# Editing a nanobody against pyroglutamyl-peptidase I, step by step

The binder, a nanobody, covers a largely greasy patch of its target. At the centre is a proline-rich loop. Beside it run helices that offer small hydrophobic side chains, exposed backbone and a few polar groups, and charged residues sit around the rim. The target is pyroglutamyl-peptidase I from Trichosporonaceae, an enzyme that removes pyroglutamate from the front end of peptides. Every structure here is modelled, and every effect on binding is a computed interface estimate, not a laboratory measurement.

Target sequence: MILITGFEPFGGETENPSRLSARLAVENLNREGVSAAFLEVPVVFARAGPAVIDKAASVRADVVVCVGVAGDRKLISLERTAYNVKRGRIPDNDGAKPDGEIILPGPNTLTTRLPVSKALDAIKAAGIPVEISDDAGRYVCNTLLYTVVAQLPEETPAGFVHVPQASEVSIEKQAEALQIVAMLALEQVKAQTLG

Starting binder sequence: QVQLQESGGGLVQAGDSLRLSCTTSGSTFSGYIMGWFRQAPGEEREFGASITSNGRAFYADSVKGRFTISRDNAKNTVYLQMNSLKAEDTAVYYCAAVREGSDYDNPSYFYWGQGTQVTVSS

This is the structural model for those sequences.
Amino acid sequence: MILITGFEPFGGETENPSRLSARLAVENLNREGVSAAFLEVPVVFARAGPAVIDKAASVRADVVVCVGVAGDRKLISLERTAYNVKRGRIPDNDGAKPDGEIILPGPNTLTTRLPVSKALDAIKAAGIPVEISDDAGRYVCNTLLYTVVAQLPEETPAGFVHVPQASEVSIEKQAEALQIVAMLALEQVKAQTLG
Amino acid sequence: QVQLQESGGGLVQAGDSLRLSCTTSGSTFSGYIMGWFRQAPGEEREFGASITSNGRAFYADSVKGRFTISRDNAKNTVYLQMNSLKAEDTAVYYCAAVREGSDYDNPSYFYWGQGTQVTVSS
């Protein structure tokens, strides 16, 4: 089971490409016979992480790929590093505006559990603009990344992908990249259980 | 509300071992991330170690390999085994707890203990 999440709209926008591309990736995976589920996540520091963790347990997810929009980027960004700090330049959708608080008792940084190096190569080979990033920001996306890496079982690959606006990379190409990430992570899980 | 009580601090020599304990009154540790932070005089509180409800442990680089965090949910206790202590480990050690997950009406809160002094003399 693959869980892919996307965010609700925020900042006065009516849409968020991350929920569109995540939903499409899930639909495509299911069409190809791969069990997958979608979750829309609130842009809320306090609720994003718990929502994903509860859903992952409910569906018994083997892989969790969280997706958010990075409006000023031109590439898909495979986020490698999460920082144990919350900071909002604007309030979240519940009105919280943290300014330097830690997310939870843990190290200053955590590293993604998604296979970002293999995913980078495979997505490039598919002709899709992609990079590895060490700066998911300090807003809800970074909080979600840190939380899922820290709190999901260690054997469950988990991480975060930032997608640009649909004008930079089409929703279809975004979905293809998400499917590549998810399938490589699933292969990693299967390799760990062979013996 | 969760109340945390540290114990086990004291004065020891460099190279010695010490075991800290933190217990809760009024609720169970299940569903909580438990951690240890420390604060030396004139410095900011820094992360030491933490353990999730399912037993996954994290360590600061400065203590990795020397400190071990563990939990006993039946006793509502988290332990910090500190081996090969150095003068730099001298600090007040604080237990911390955060409930894993929250619902809309009950946001996550950090709970802190009162702290226990650990002094390592050379």

Residues are numbered sequentially along each chain, not by an antibody scheme. In the starting model, binder residues I33, F37, F47, S50, V98 and F110 gather around target P105. F58 lies against target P107, L110 and A150, while R56 reaches target V149 and E154. Each step below edits the parent, meaning the best design so far, and an edit is carried forward only when the result becomes the new parent.

## Step 1: G101T

G101 sits in CDR3, the binder's third variable loop. Having no side chain, it makes only light contact with target P50 and Q151. The edit puts a small, partly polar side chain there.

Affinity annotation (G101T): a predicted improvement over the parent, plain in size. T101 becomes part of the new parent. It still makes only light contact, now with target P50 and D54. Threonine offers more surface than glycine, which may help a little, but contacts this slight do not really explain the gain.

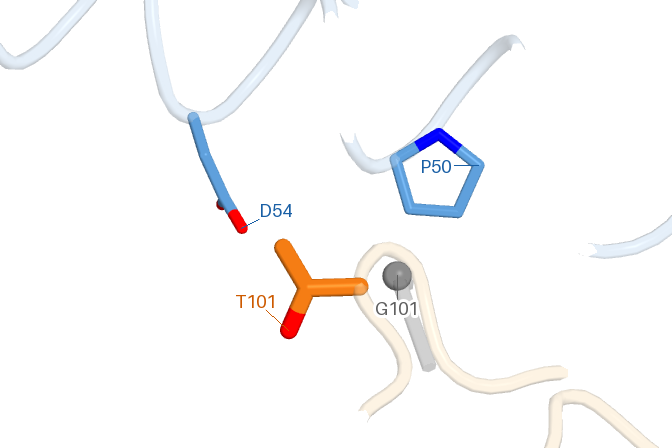
Close-up of G101T with target residues P50 and D54; the old side chain is gray, the new one orange and the target's residues blue. Here and below, any dashes link polar atoms that lie close in one sampled model; the text goes by what most predictions agree on, which may be fewer bonds.

## Step 2: R56V and S102L

Two edits arrive together. R56, in CDR2, hydrogen-bonds through its side chain to the backbone of target V149 and lies along target E154, although it also sits near the like-charged target R113. S102, in CDR3, hydrogen-bonds through its side chain to the backbone of target A46. Both polar residues become greasy ones.

Model says R56V with S102L greatly weakens the interface with the target, so the parent stays. The variant has no trustworthy modelled placement, and new contacts cannot be read. A likely reason is that neither valine nor leucine has a side chain able to make the lost hydrogen bonds. The pair cannot show which loss matters more.

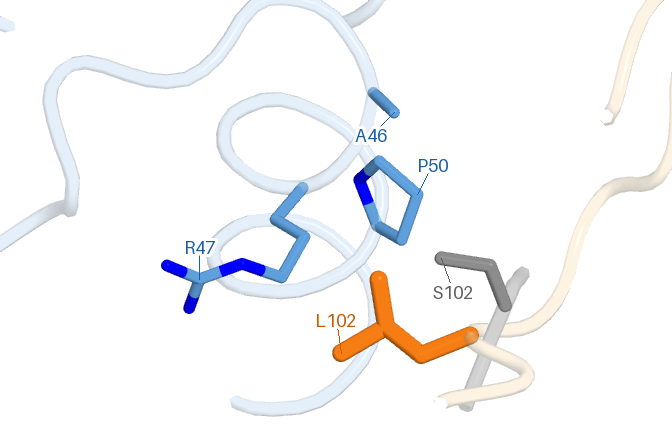
Close-up of S102L with target residues A46, R47 and P50.

## Step 3: V98A and F110L

Both edits trim hydrophobic side chains in CDR3. V98 rests against target P105. F110 lies against target I102, L104 and P105.

With V98A and F110L, binding comes out far weaker than for the parent in the prediction, and neither edit is kept. A98 still meets target P105, and L110 still meets I102 and P105 but loses L104. The whole pose shifts: binder F47 loses P105 and binder F58 loses A150. Removing greasy bulk at two places at once may leave the loop poorly filled, though the pair does not say which edit does the damage.

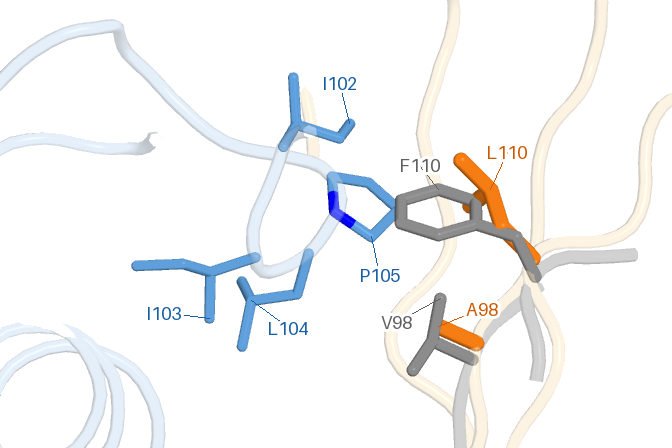
Close-up of F110L and V98A with target residues I102, I103, L104 and P105.

## Step 4: I33Y

I33, in CDR1, is a branched greasy residue lying against target L104, P105 and Q151. Tyrosine is larger and aromatic, and it brings a hydroxyl group.

For the I33Y variant, the predicted binding affinity declines sharply, and I33 remains. The contacts alone would not suggest this: Y33 keeps all three neighbours and adds a side-chain hydrogen bond to the backbone of target P105. The extra size may cost more than the new bond returns, but the model does not show where that cost falls.

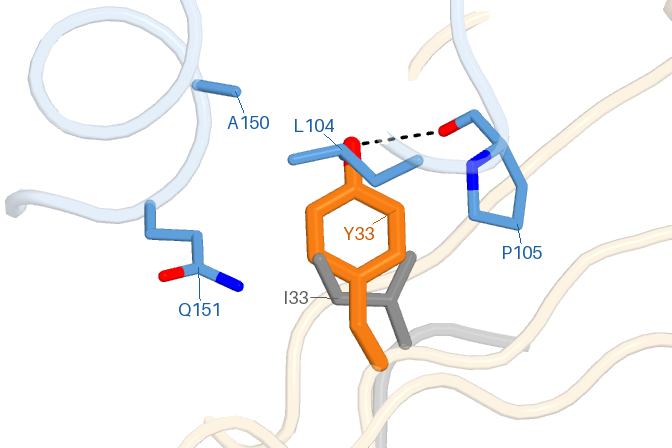
Close-up of I33Y with target residues L104, P105, A150 and Q151.

## Step 5: S50R

S50, in CDR2, is small and polar. It lies against target P105 and hydrogen-bonds through its side chain to that residue's backbone. Arginine is much longer and carries a positive charge.

Affinity annotation (S50R): a large predicted decline from the parent, which therefore keeps S50. No reliable placement emerges for the variant, so its contacts are unknown. Arginine is probably too big for a place where serine sits close to the target.

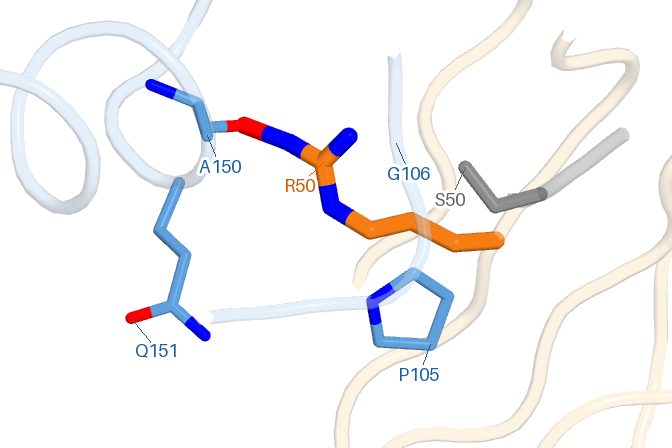
Close-up of S50R with target residues P105, G106, A150 and Q151.

## Step 6: G35F

G35 lies in CDR1 and only grazes target P105. Phenylalanine replaces a residue that has no side chain with one that has a large aromatic ring.

Model says G35F greatly weakens the interface with the target, and the edit is dropped. The modelled pose is too uncertain to read. The plainest inference is size: a ring needs space that glycine never had to find.

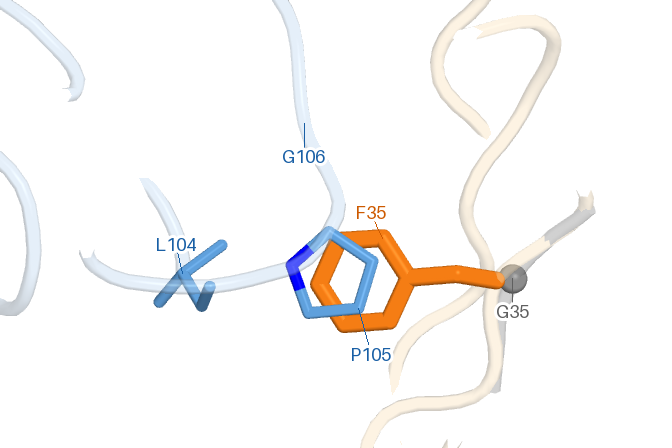
Close-up of G35F, laid onto the earlier design's pose, with target residues L104, P105 and G106.

## Step 7: I33V and F110Q

Here I33 loses a little bulk while remaining greasy, and F110 becomes a polar glutamine. In the parent, I33 touches target L104, P105 and Q151, and F110 touches target I102, L104 and P105.

With I33V and F110Q, binding comes out weaker than for the parent by the model's estimate, a plain loss, and neither edit is carried forward. V33 keeps only P105. Q110 stays against I102 and gains a side-chain hydrogen bond to its backbone, but gives up L104 and P105. Binder F47 also loses P105. A polar side chain probably suits this greasy spot poorly, although the two edits are not separated here.

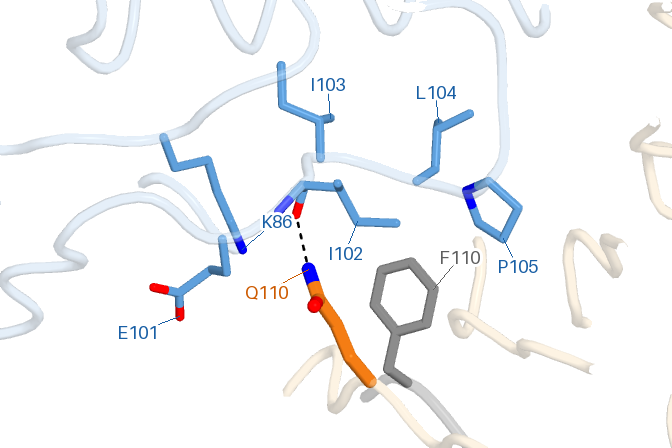
Close-up of F110Q with target residues K86, E101, I102, I103, L104 and P105.

## Step 8: E100H

E100, in CDR3, lies against target Q151. Histidine removes the acid's negative charge and puts an aromatic ring in its place.

For the E100H variant, the predicted binding affinity holds steady, so the parent is unchanged and keeps E100. H100 turns to target P50 and I53 instead of Q151, and binder S102 gains a hydrogen bond to target D54. One set of contacts seems to replace another, which suggests that the acid is not essential here.

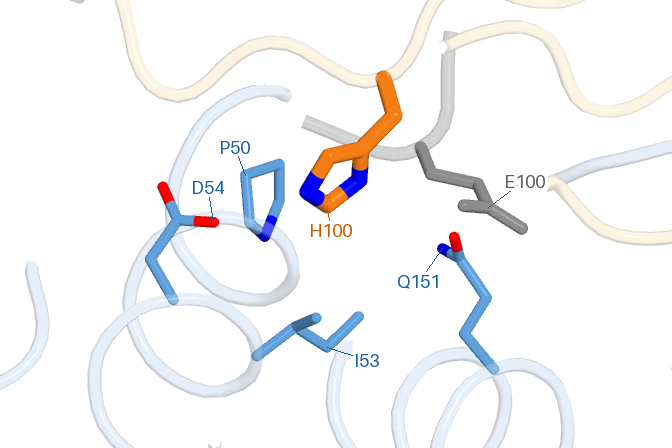
Close-up of E100H with target residues P50, I53, D54 and Q151.

## Step 9: G35V

The edit returns to G35, the CDR1 glycine that only brushes target P105. Valine is much smaller than phenylalanine but still adds a branched side chain.

Affinity annotation (G35V): a predicted decline from the parent, again a large one, and the glycine stays. As with G35F, the model gives no dependable pose. Since both a large and a modest side chain fare badly, the likely problem is a lack of room for any side chain at all.

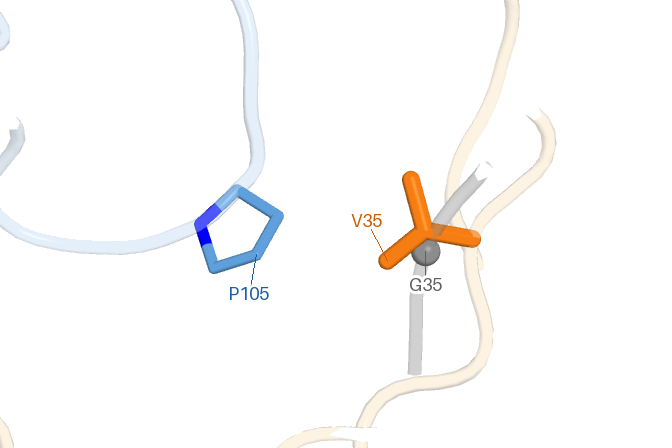
Close-up of G35V with target residue P105.

## Step 10: S102I

S102 is still the CDR3 serine whose side chain hydrogen-bonds to the backbone of target A46. This time it is edited alone, to a bulky greasy isoleucine.

Model says S102I weakens the interface with the target, plainly but not drastically, and S102 is retained. I102 lies against target R47 and P50, and binder Y109 gains contact with A46 and a hydrogen bond to target K86. Meanwhile binder F110 loses target L104. The new contacts apparently do not repay the loss of serine's polar group.

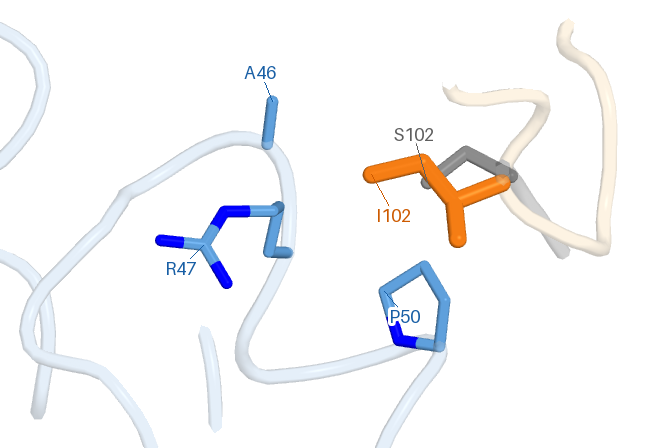
Close-up of S102I with target residues A46, R47 and P50.

## Step 11: Y104F

Y104 is a CDR3 aromatic that has no steady contact with the target in the current parent. The edit removes only its hydroxyl group.

With Y104F, binding comes out about equal to the parent in the computed ranking, and the tyrosine stays. F104 makes slight contact with target A46 and R47. The hydroxyl probably does little here, as it had no lasting partner to lose.

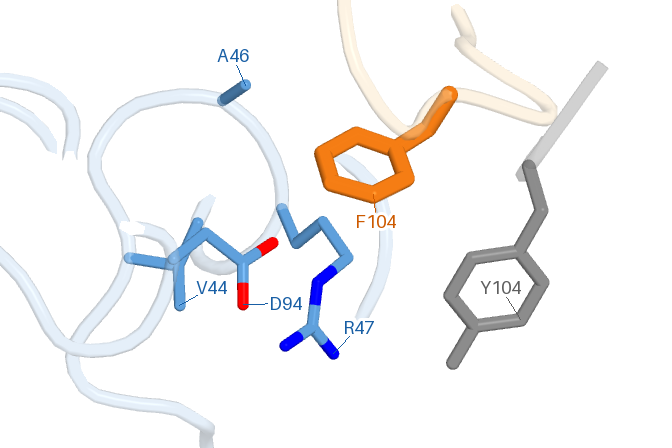
Close-up of Y104F with target residues V44, A46, R47 and D94.

## Step 12: F58Y and E100L

F58, in CDR2, rests against target P107, L110 and A150, and the edit adds a hydroxyl to its ring. E100 touches target Q151 and changes from an acid to a greasy leucine.

For the F58Y and E100L variant, the predicted binding affinity improves plainly, and both edits enter the parent. Y58 keeps its three neighbours and adds side-chain hydrogen bonds to the backbone of target V149 and A150. L100 lightly touches P50, I53, L104, T147 and Q151. Binder S53 gains a hydrogen bond to Q151, while F47 loses P105. The tyrosine's added polar group is a plausible source of the gain, but leucine may share in it, and no variant separates them.

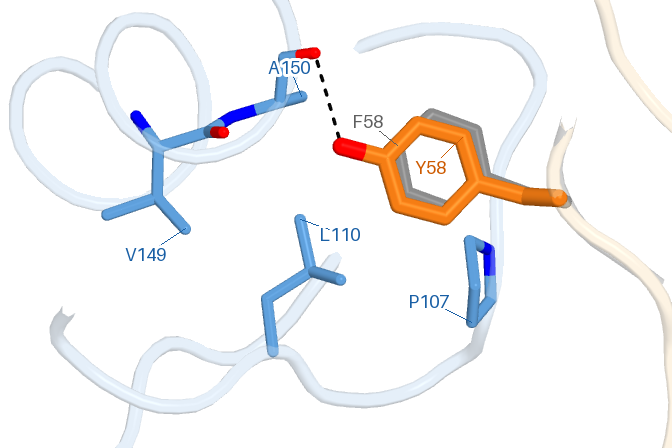
Close-up of F58Y with target residues P107, L110, V149 and A150.

## Step 13: T101I

T101, gained in the first step, has slight contact with target A46 and P50. Isoleucine swaps its hydroxyl for more greasy bulk.

Affinity annotation (T101I): no predicted departure from the parent, so T101 remains. I101 makes the same slight contacts with the same two residues. At such a lightly engaged position, polarity may matter little.

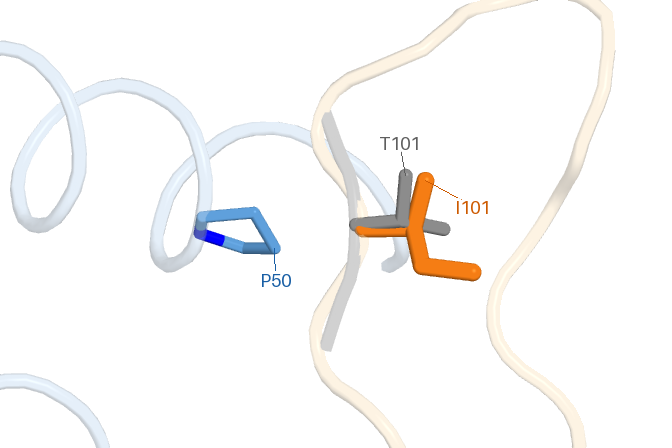
Close-up of T101I with target residue P50.

## Step 14: S50T

S50 still lies against target P105 and hydrogen-bonds to its backbone. Threonine keeps the hydroxyl and adds just one methyl group.

Model says S50T greatly weakens the interface with the target, and the edit is rejected. T50 retains both the contact and the hydrogen bond, and also reaches G106. The losses lie around it: binder I33 and V98 both leave target L104, and S53 loses its hydrogen bond to Q151. Even a small increase in size may disturb this close fit, which agrees with the result for arginine.

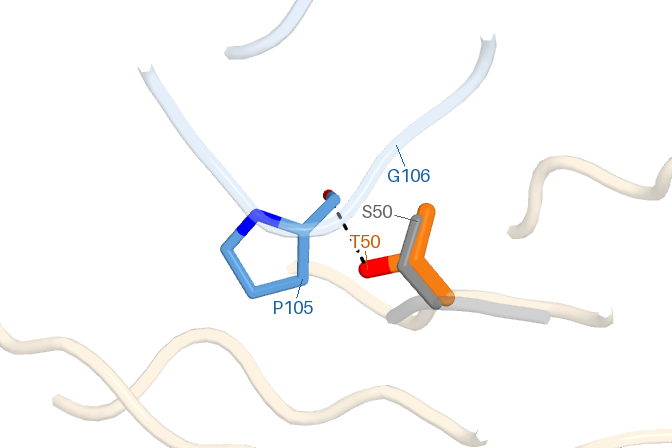
Close-up of S50T with target residues P105 and G106.

## Step 15: F110L

F110 again touches target I102, L104 and P105. Leucine is smaller and not aromatic, but still greasy. This edit was paired with V98A earlier; now it stands alone, on a newer parent.

With F110L, binding comes out stronger than for the parent in the prediction, a plain gain, and L110 is carried forward. It keeps I102 and P105 and gives up L104, while binder Y104 gains contact with target D94. Leucine may simply fit better while staying greasy. The result also casts suspicion on V98A in the earlier pair, though the change of parent leaves that unproven.

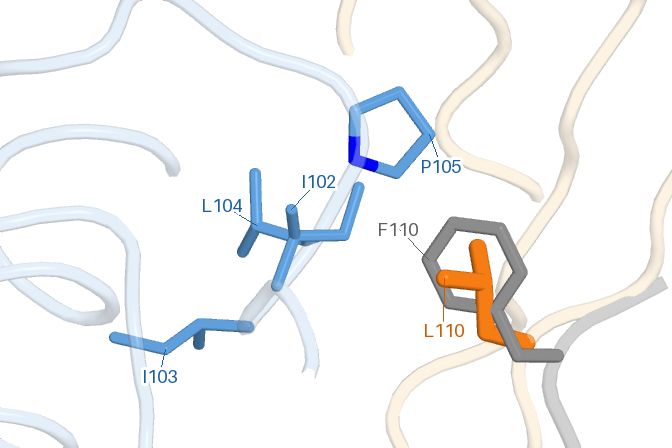
Close-up of F110L with target residues I102, I103, L104 and P105.

## Step 16: I33V

I33 touches target L104, P105 and Q151. Valine, seen earlier alongside F110Q, is now tested alone.

For the I33V variant, the predicted binding affinity holds steady, and the parent keeps isoleucine. V33 retains only P105; elsewhere, binder S102 loses target A51 and Y104 loses D94. The contacts would suggest a loss that the prediction does not show. Valine's similar greasy character may be enough.

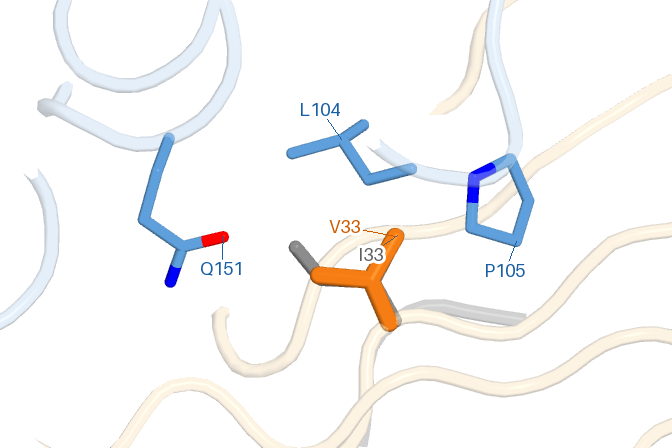
Close-up of I33V with target residues L104, P105 and Q151.

## The resulting design

The best design is the parent from the F110L step. It carries G101T, F58Y, E100L and F110L, and is predicted to bind far better than the starting binder.

Final binder sequence: QVQLQESGGGLVQAGDSLRLSCTTSGSTFSGYIMGWFRQAPGEEREFGASITSNGRAYYADSVKGRFTISRDNAKNTVYLQMNSLKAEDTAVYYCAAVRLTSDYDNPSYLYWGQGTQVTVSS

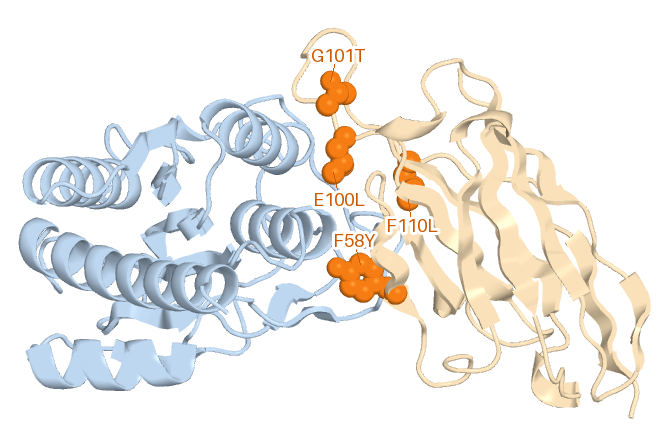
The whole final complex, with the target in pale blue, the binder in pale orange and the side chains that differ from the start as orange spheres.

## What this target wants from a binder

The predictions favor a compact, greasy centre around target I102, L104 and P105. Position 33 suits a branched aliphatic residue, either isoleucine or valine, and not tyrosine. Position 110 favors leucine; glutamine looks poor, though it was tried only together with I33V. V98 is best kept, with the caution that alanine was never tested alone. F37, F47 and W112 add greasy contact but were not edited.

Close to P105, small size matters most. Position 35 favors glycine, and position 50 favors serine over both threonine and arginine.

Around this centre, the predictions favor polar groups that reach the target's backbone. Tyrosine at 58 combines a ring with hydrogen bonding, although its gain is shared with E100L. R56 is worth keeping for its bond to V149, but its only replacement came with S102L. Serine at 102 looks better than greasy isoleucine or leucine, the latter tested only in that pair.

The rest of CDR3 is more forgiving. Position 100 accepts histidine in place of the acid, and leucine belongs to a winning pair. Position 101 does well with threonine or isoleucine, and 104 with tyrosine or phenylalanine. The main things to avoid are added bulk at 35 and 50, an aromatic at 33, and the loss of polar groups that hold the target's backbone.